# Fitting a nanobody to a HigA antitoxin

How can a binder cover exposed hydrophobic side chains while also accommodating the charged and polar groups beside them? That is the problem posed by this largely helical site on a HigA family addiction module antitoxin from Pseudomonas. The binder is a nanobody. All structures here are computed, and so are the binding outcomes drawn from them; nothing is measured.

Target sequence: MSRIGMRPIHPGEILSEEFLKPLGMTTEALARSLNETEAEIGDVVSQQAGVSAGLAKKLSIQLNTTPEFWLNLQSSFDLRTAQIERG

Starting nanobody: DVQLVESGGGLVQPGGSLRLSCAASGRTYRLPGMGWFRQAPGKAREFVVAINDEGSTKDAVSLEGRFTISRDNAKNTVYLQINSLRPEDTAVYYCASGFTDLVAAMGRQEDYFYWGQGTLVTVSS

Predicted starting complex, target first:
């Protein structure tokens, strides 16, 4: 069943697909607006790094979300990933 | 994008029951959390009930279990069963979806990214 075993959704995928692409925004442009390095934002978008509490706050201001939006995405990803790794 | 379309609203008698549906289309494979909110005239939108992709549910404690959510993942549809309807249940009911499956987060309006246009439920004598 496609819903059973649904893959974890990394916050970087949400950042890329639901924010950056619709806004036509590059990782470089986002990094500048957040006063972060392009490498740090790129690592999140490429799903090599998670969203820290500090980054969640900055993203919330820039993208008009709450910080908890990003933190809850990260927590859900971490939980689902841990479940898959045990299985 | 994701589109959510509610249906099933209407005029009902106190003590009756009603079943609302919410059909999701678009990128629905990315909707681990779905829920229902409502807004009565002159009031803020409030949480009713939600369900995640594992089948865990959360409901507003003040509604005392009269509202039950279920989902059909094959149809990308969630349902809201409303029992023992009261005049205070009169509201526009909104379907919403988000990306988190955490039970503690399912009642947070701010965690829902996509919203339907709503369906009106009127409970009158």
């Amino acid at each position: 069943m496609s819903r059973i075993g649904m893959r974890p959704i990394h916050p970087g995928e949400i950042l890329s697909e639901e924010f950056l692409k619709p806004l036509g925004m590059t990782t470089e442009a986002l990094a500048r607006s957040l006063n972060e390095t392009e490498a740090e934002i790129g690592d999140v978008v490429s799903q090599q790094a998670g969203v820290s509490a500090g980054l969640a706050k900055k993203l919330s201001i820039q993208l008009n979300t709450t910080p908890e939006f990003w933190l809850n995405l990260q927590s859900s990803f971490d939980l689902r990933t841990a479940q898959i790794e045990r299985g | 994008d994701v589109q959510l379309v509610e249906s099933g609203g209407g005029l009902v008698q106190p003590g009756g029951s009603l079943r609302l549906s919410c059909a999701a289309s678009g990128r629905t494979y990315r909707l681990p959390g779905m829920g229902w909110f409502r807004q009565a005239p002159g009031k803020a939108r409030e949480f009713v009930v939600a369900i995640n992709d594992e089948g865990s549910t959360k409901d507003a404690v003040s509604l005392e279990g009269r509202f039950t959510i279920s989902r059909d993942n094959a149809k990308n549809t969630v349902y809201l069963q409303i029992n023992s309807l009261r005049p205070e249940d009169t509201a526009v009911y909104y379907c919403a979806s988000g990306f988190t499956d955490l039970v503690a987060a399912m009642g947070r309006q701010e965690d829902y990214f996509y919203w339907g246009q709503g369906t009106l439920v009127t409970v009158s004598s």

Numbering runs sequentially along each chain rather than following an antibody scheme. At the start, the binder's CDR3 loop lies across target I14, F19, F69 and L73, while CDR1 and CDR2 reach charged residues nearby. Each mutant is compared with its parent, the leading design at that point, and only an improvement replaces the parent.

## 1. F99L

Binder F99, in CDR3, rests against target I14, F69 and L73. How does F99L change predicted affinity for the target?

Result: It probably lowers it. The mutant has no reliable docking position and is dropped. Leucine is also hydrophobic, so the likely difficulty is how its branched shape fits this patch.

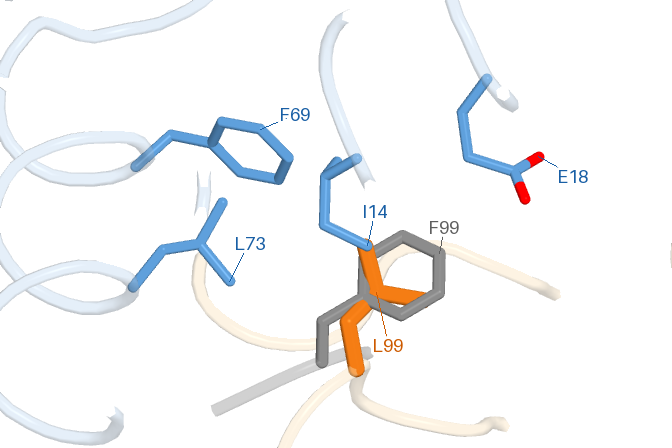
F99L beside target I14, E18, F69 and L73, with the old side chain in gray, the new one in orange and target residues in blue. Throughout, dashed lines are the polar contacts of just the one model drawn; the description keeps to bonds found in a majority of the models.

## 2. L31T and P32A

In CDR1, binder P32 touches target I9, while L31 has no consistent partner. Which tag fits the predicted binding of the L31T, P32A mutant: better, worse or tie?

Result: Tie, so the parent stays. Neither new residue holds a contact, suggesting that the one with I9 contributes little in this parent.

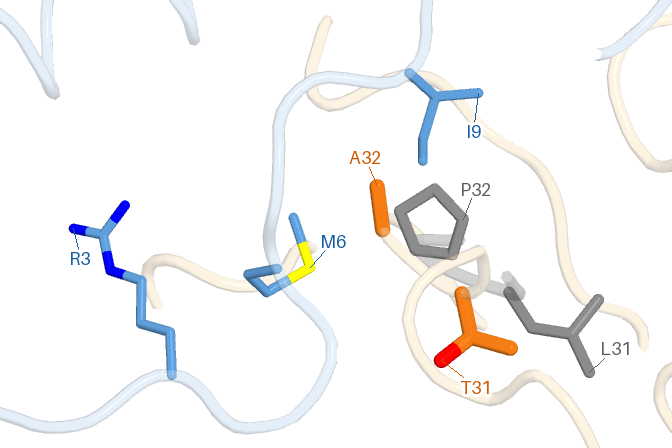
P32A and L31T with target R3, M6 and I9.

## 3. D101R and D111Q

In CDR3, binder D101 hydrogen-bonds to target S76 and forms a salt bridge with R80, and D111 hydrogen-bonds to target N72. Would D101R with D111Q strengthen the modelled grip?

Result: No, the predicted grip weakens, and the pair is discarded. The binder's placement becomes uncertain. An arginine facing target R80 could turn attraction into repulsion, although either change may contribute.

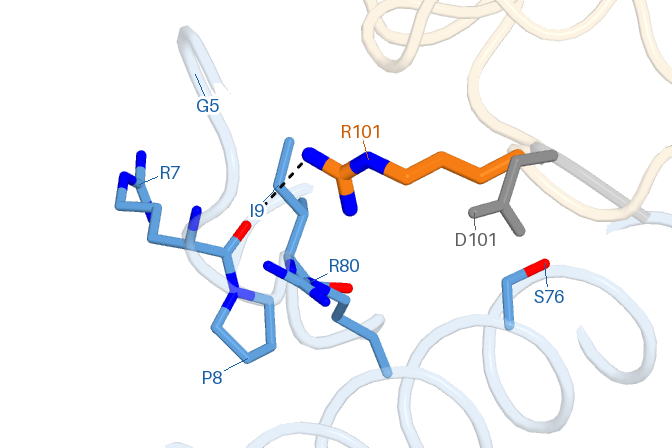
D101R with target G5, R7, P8, I9, S76 and R80.

## 4. L102T

Binder L102, in CDR3, lies against target N72 and S76. Could L102T weaken the predicted interaction?

Result: Yes, it likely does, and leucine stays. No dependable binding arrangement emerges. Although these target residues are polar, the shorter threonine may cover their stretch of helix less well.

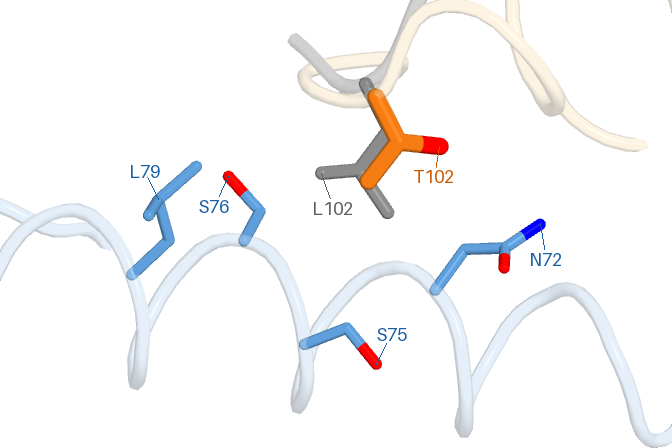
L102T, laid onto the parent's pose, with target N72, S75, S76 and L79.

## 5. F99P

Binder F99 sits on the patch formed by target I14, F69 and L73. What does F99P do to predicted affinity?

Result: It probably raises it, and this mutant becomes the parent. P99 meets the same residues, and binder D111 now leans on target F69. Binder E54 gains a salt bridge to target R3, and binder R30 no longer sits near the like-charged target R7. Salt bridges from binder R27 to target E17 and binder D53 to target R80 disappear. Proline may hold the loop in a suitable shape while still offering a nonpolar ring.

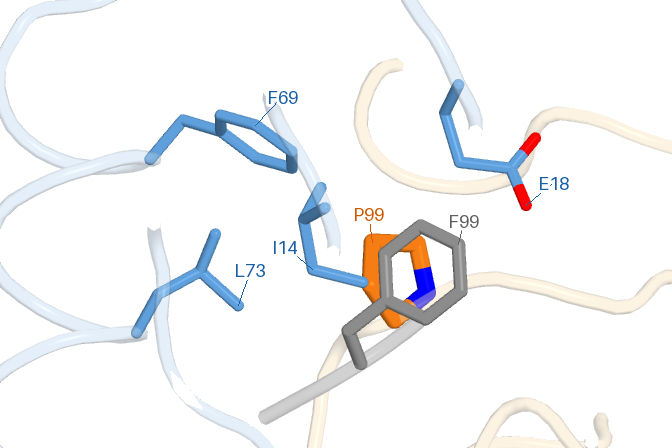
F99P with target I14, E18, F69 and L73.

## 6. D111N

Binder D111 now rests against target F69. Is predicted binding with D111N better, worse or tied?

Result: Far worse, and the change is not kept. The complex cannot be modelled with confidence. Contact with F69 does not explain why so similar a side chain fares so badly; perhaps this parent's loop depends on the charge.

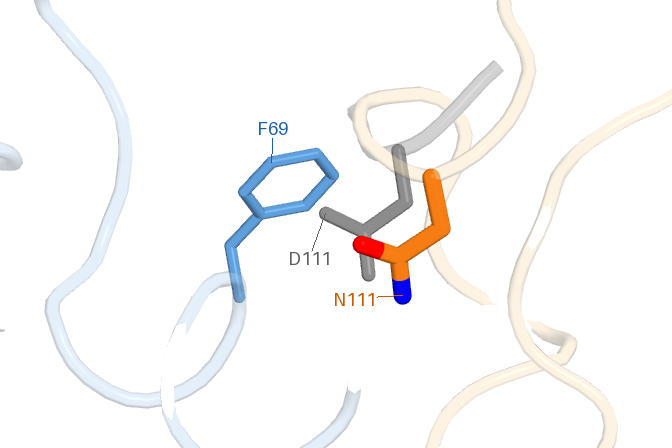
D111N beside target F69.

## 7. F113L

Binder F113, late in CDR3, touches target E18, F19 and F69. Would F113L tighten the binder's hold in the model?

Result: Yes, predicted binding strengthens, and F113L joins F99P in the parent. L113 keeps E18 and F69 but loses F19. The contacts alone do not explain the gain, though a smaller nonpolar side chain may sit more comfortably here.

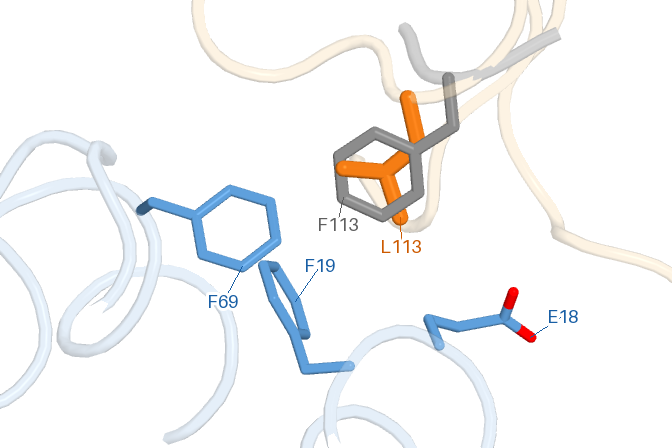
F113L with target E18, F19 and F69.

## 8. P99A

Binder P99 contacts target I14, F69 and L73. Could P99A loosen the predicted interaction?

Result: Yes, it likely weakens it, so proline remains. A99 loses touch with the target, although binder L113 picks up target F19. Alanine probably supplies neither the ring's contact surface nor its backbone restraint.

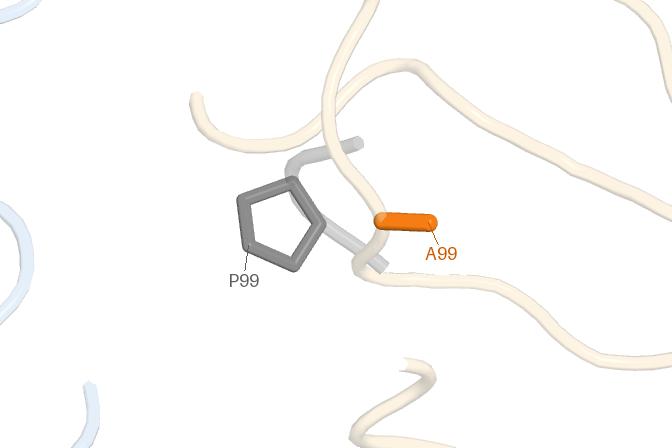
P99A, with the old binder laid onto the new pose and no target residue close enough to be drawn.

## 9. R30S and P99F

Binder R30, in CDR1, only brushes target I4 and G5, while P99 covers target I14, F69 and L73. How do R30S and P99F together change predicted affinity?

Result: They probably lower it, and neither is kept. S30 has no regular partner, and F99 meets I14 and E18 but misses F69 and L73. Binder D111 trades target F69 for a hydrogen bond to N72, and binder R108 loses its hydrogen bond to target T66. Gains between binder D53 and target R80, and binder L113 and target F19, apparently do not compensate. Poorer coverage of the patch is a plausible cause, but R30S may share responsibility.

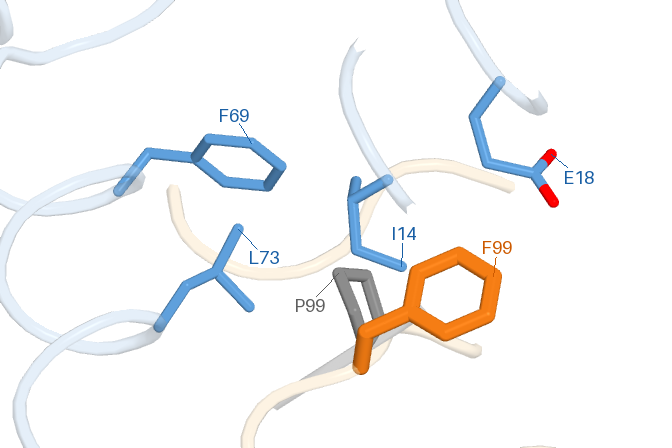
P99F with target I14, E18, F69 and L73.

## 10. L113Y

Binder L113 lies against target E18 and F69. Should the L113Y mutant be tagged better, worse or tie for predicted binding?

Result: Far worse; leucine is retained. The binder no longer docks convincingly. Phenylalanine was accommodated here in earlier parents, so tyrosine's added hydroxyl may crowd the site or be buried without a partner.

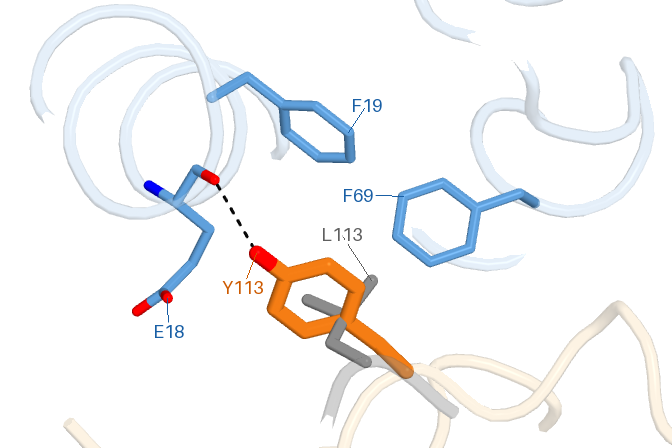
L113Y with target E18, F19 and F69.

## 11. T100I and D111N

In CDR3, binder T100 has no lasting contact with the target, and D111 touches target F69. Would T100I with D111N strengthen the computed grip?

Result: Yes, predicted binding strengthens, and both changes enter the parent. I100 reaches target F69, N72 and L73, N111 just grazes F69 and N72, and binder R108 loses its hydrogen bond to target T66. Added hydrophobic coverage from isoleucine is a likely explanation, but T100I is not tested alone. D111N by itself fared badly in an earlier parent, so its effect seems to depend on its surroundings.

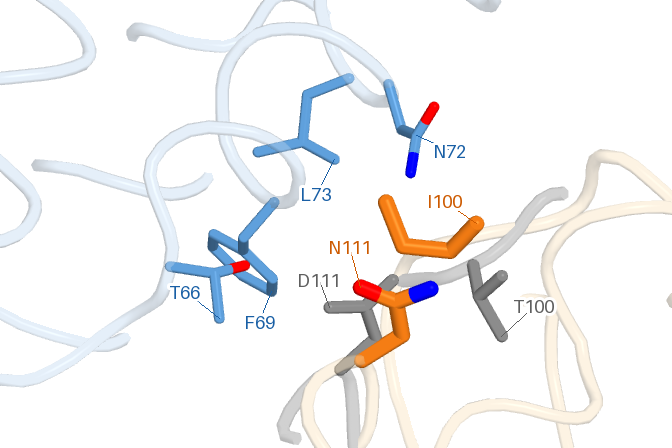
D111N and T100I with target T66, F69, N72 and L73.

## 12. E110S

Binder E110, in CDR3, rests against target T66. Could E110S weaken the modelled interaction?

Result: Yes, it likely weakens it, and glutamate stays. S110 only skims target T66 and F69. Serine is probably too short to maintain the contact, though loss of the charge could also matter.

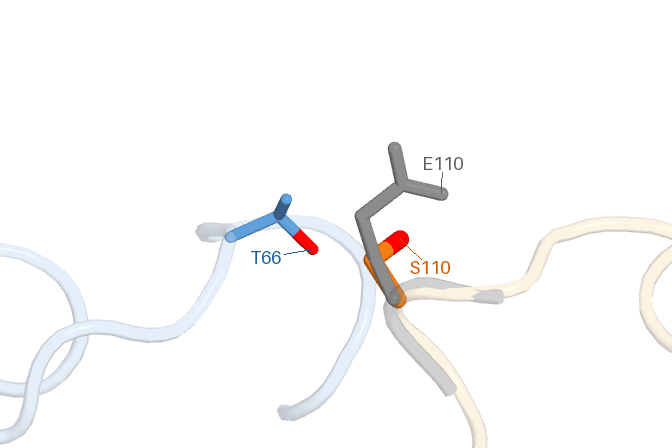
E110S beside target T66.

## 13. Y29S and D101A

Binder Y29, in CDR1, has no consistent target partner, while D101 bonds with target S76 and R80. How do Y29S and D101A affect predicted affinity?

Result: They probably lower it sharply, and the parent stands. S29 remains unengaged, and A101 touches target M6 in place of its former partners. Losing the hydrogen bond and salt bridge is the likelier cause, though this mutant cannot separate the changes.

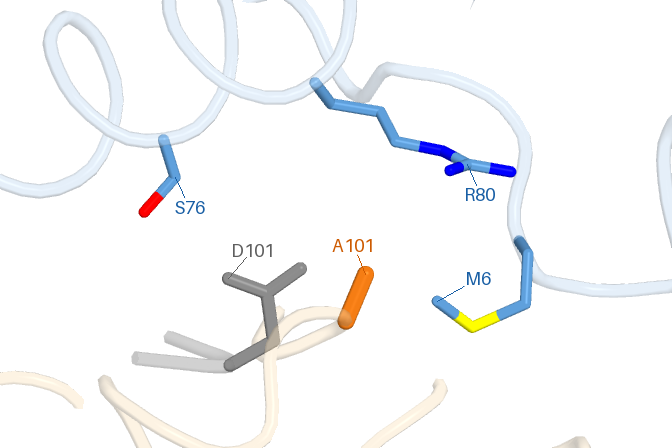
D101A with target M6, S76 and R80.

## 14. P32L

Binder P32 touches target I9. Does P32L earn a better, worse or tie tag for predicted binding?

Result: Worse, so it is set aside. L32 still touches I9, and binder R30 gains contact with target I9 and a salt bridge to E13. However, binder E54 leaves target M6, and binder I100 leaves target N72 and L73. Since alanine was tolerated in an earlier pair, leucine's bulk seems a likelier problem than the loss of proline.

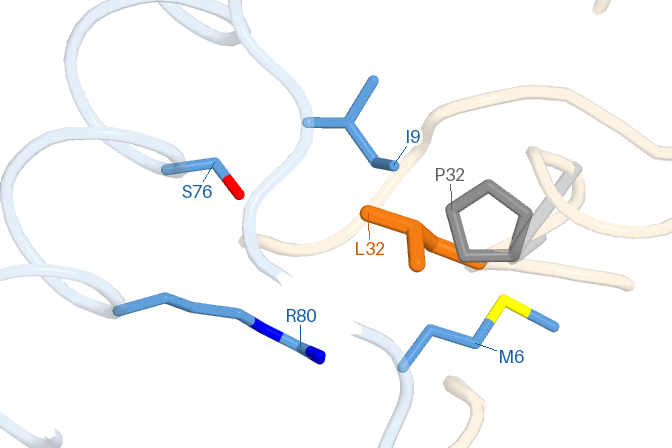
P32L with target M6, I9, S76 and R80.

## 15. D101A and E110S

Binder D101 engages target S76 and R80, and E110 meets target T66. Would D101A with E110S firm up the predicted grip?

Result: No, it is expected to weaken greatly, and both are dropped. A101 has no stable contact, and S110 only brushes T66 and F69. Binder I100 loses target N72 and L73, and binder L102 also loses N72. E110S alone costs less, which suggests that D101 helps anchor its neighbours against the helix.

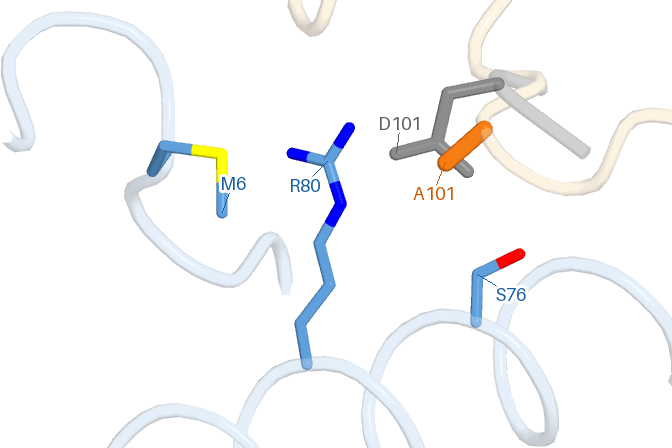
D101A shown with target M6, S76 and R80.

## 16. R27Q and L102G

Binder R27, in CDR1, forms a salt bridge with target E18, and L102 lies along target N72, S75 and S76. Could R27Q with L102G weaken the computed interaction?

Result: Yes, it likely weakens it severely, so the parent is unchanged. Neither new residue engages the target, and the binder shifts position. Binder E54 leaves target M6, and binder I100 leaves target N72 and L73. Lost charge pairing, lost packing and glycine's flexibility could all contribute.

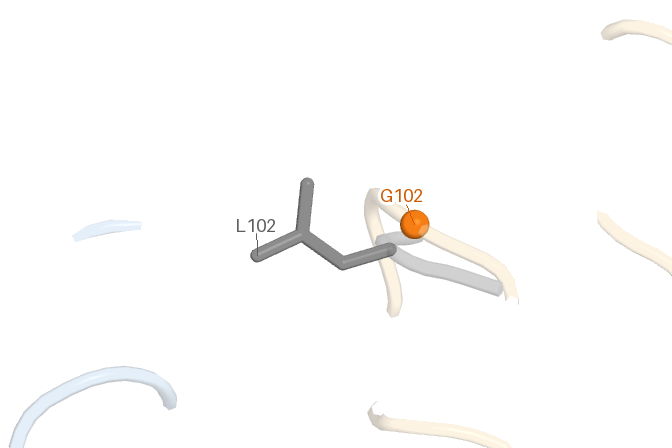
L102G, with the old binder laid onto the new pose and no target residue near enough to be drawn.

## 17. Y29S and V103L

Neither binder Y29, in CDR1, nor V103, in CDR3, keeps a contact with the target. How do Y29S and V103L change predicted affinity?

Result: They probably leave it about the same, and the parent stays. Both new residues remain out of contact. This apparent tolerance of Y29S supports D101A as the main cause of the loss in mutant 13.

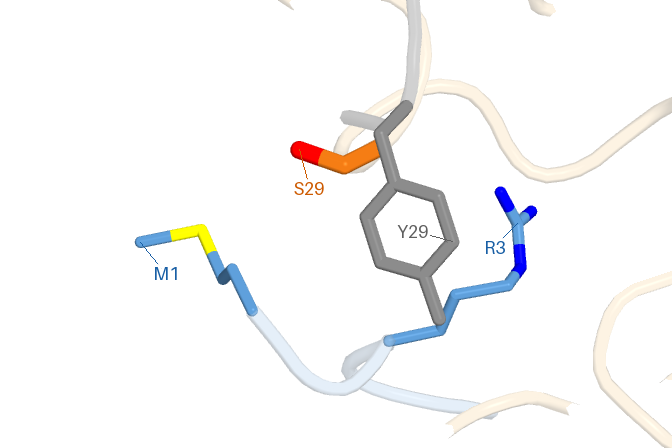
Y29S with target M1 and R3.

## 18. R30W and N111L

Binder R30 has no persistent partner in this parent, and N111 lightly touches target F69 and N72. Is the R30W, N111L mutant predicted to be better, worse or tied?

Result: Far worse, and it is not kept. W30 spreads over target E13, I14, E17 and E18, hydrogen-bonding to E18. L111 presses against F69 and N72, and binder R27 gains a hydrogen bond to the backbone of target E17. Yet binder I100 loses target N72 and L73, and binder D101 loses its hydrogen bond to target S76. Either new side chain may be levering the middle of CDR3 away.

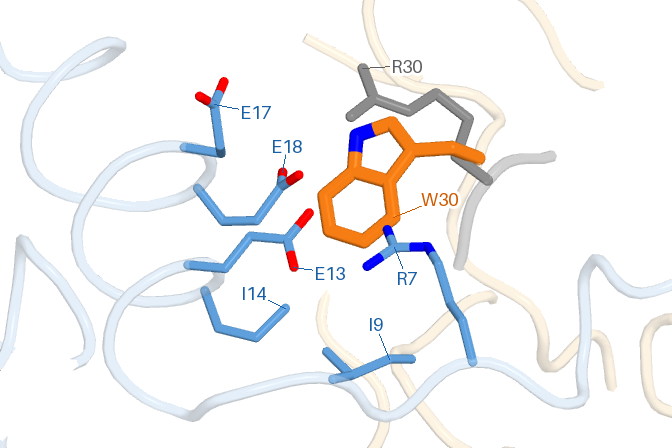
R30W with target R7, I9, E13, I14, E17 and E18.

## The final design

The best design is mutant 11, which carries F99P, T100I, D111N and F113L. Its modelled interface is confident, and its predicted binding is far better than that of the starting nanobody.

Final sequence: DVQLVESGGGLVQPGGSLRLSCAASGRTYRLPGMGWFRQAPGKAREFVVAINDEGSTKDAVSLEGRFTISRDNAKNTVYLQINSLRPEDTAVYYCASGPIDLVAAMGRQENYLYWGQGTLVTVSS

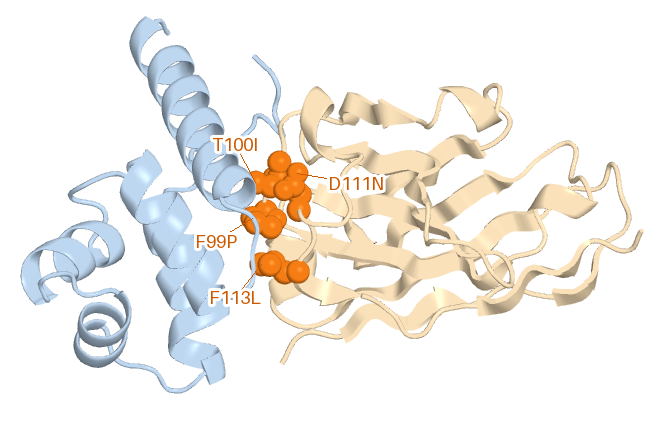
The final complex, with the target in pale blue, the binder in pale orange and side chains that differ from the start as orange spheres.

## What this target wants

The predictions favor a CDR3 whose nonpolar side chains fit the target closely. Binder P99 covers target I14, F69 and L73, and I100 extends that coverage over F69, N72 and L73. Leucine suits binder position 102, along target N72, S75 and S76, and position 113, against target E18, F19 and F69.

Around this core, the predictions favor aspartate at binder 101 for target S76 and R80, and glutamate over serine at binder 110 for target T66. Asparagine at binder 111 is supported only alongside I100. The final model also has binder R27 and Y114 bonding to target E18, binder P32 against target I9, and CDR2 residues N52, D53 and E54 against target M6, though their separate contributions are not established.

The predictions argue against leucine or alanine at binder 99, removing the acid at 101, shortening 102, tyrosine at 113 and leucine at 32. They also disfavor pairing tryptophan at 30 with leucine at 111. New contacts at the edge appear to be a poor trade when they draw binder I100 and D101 away from the target helix.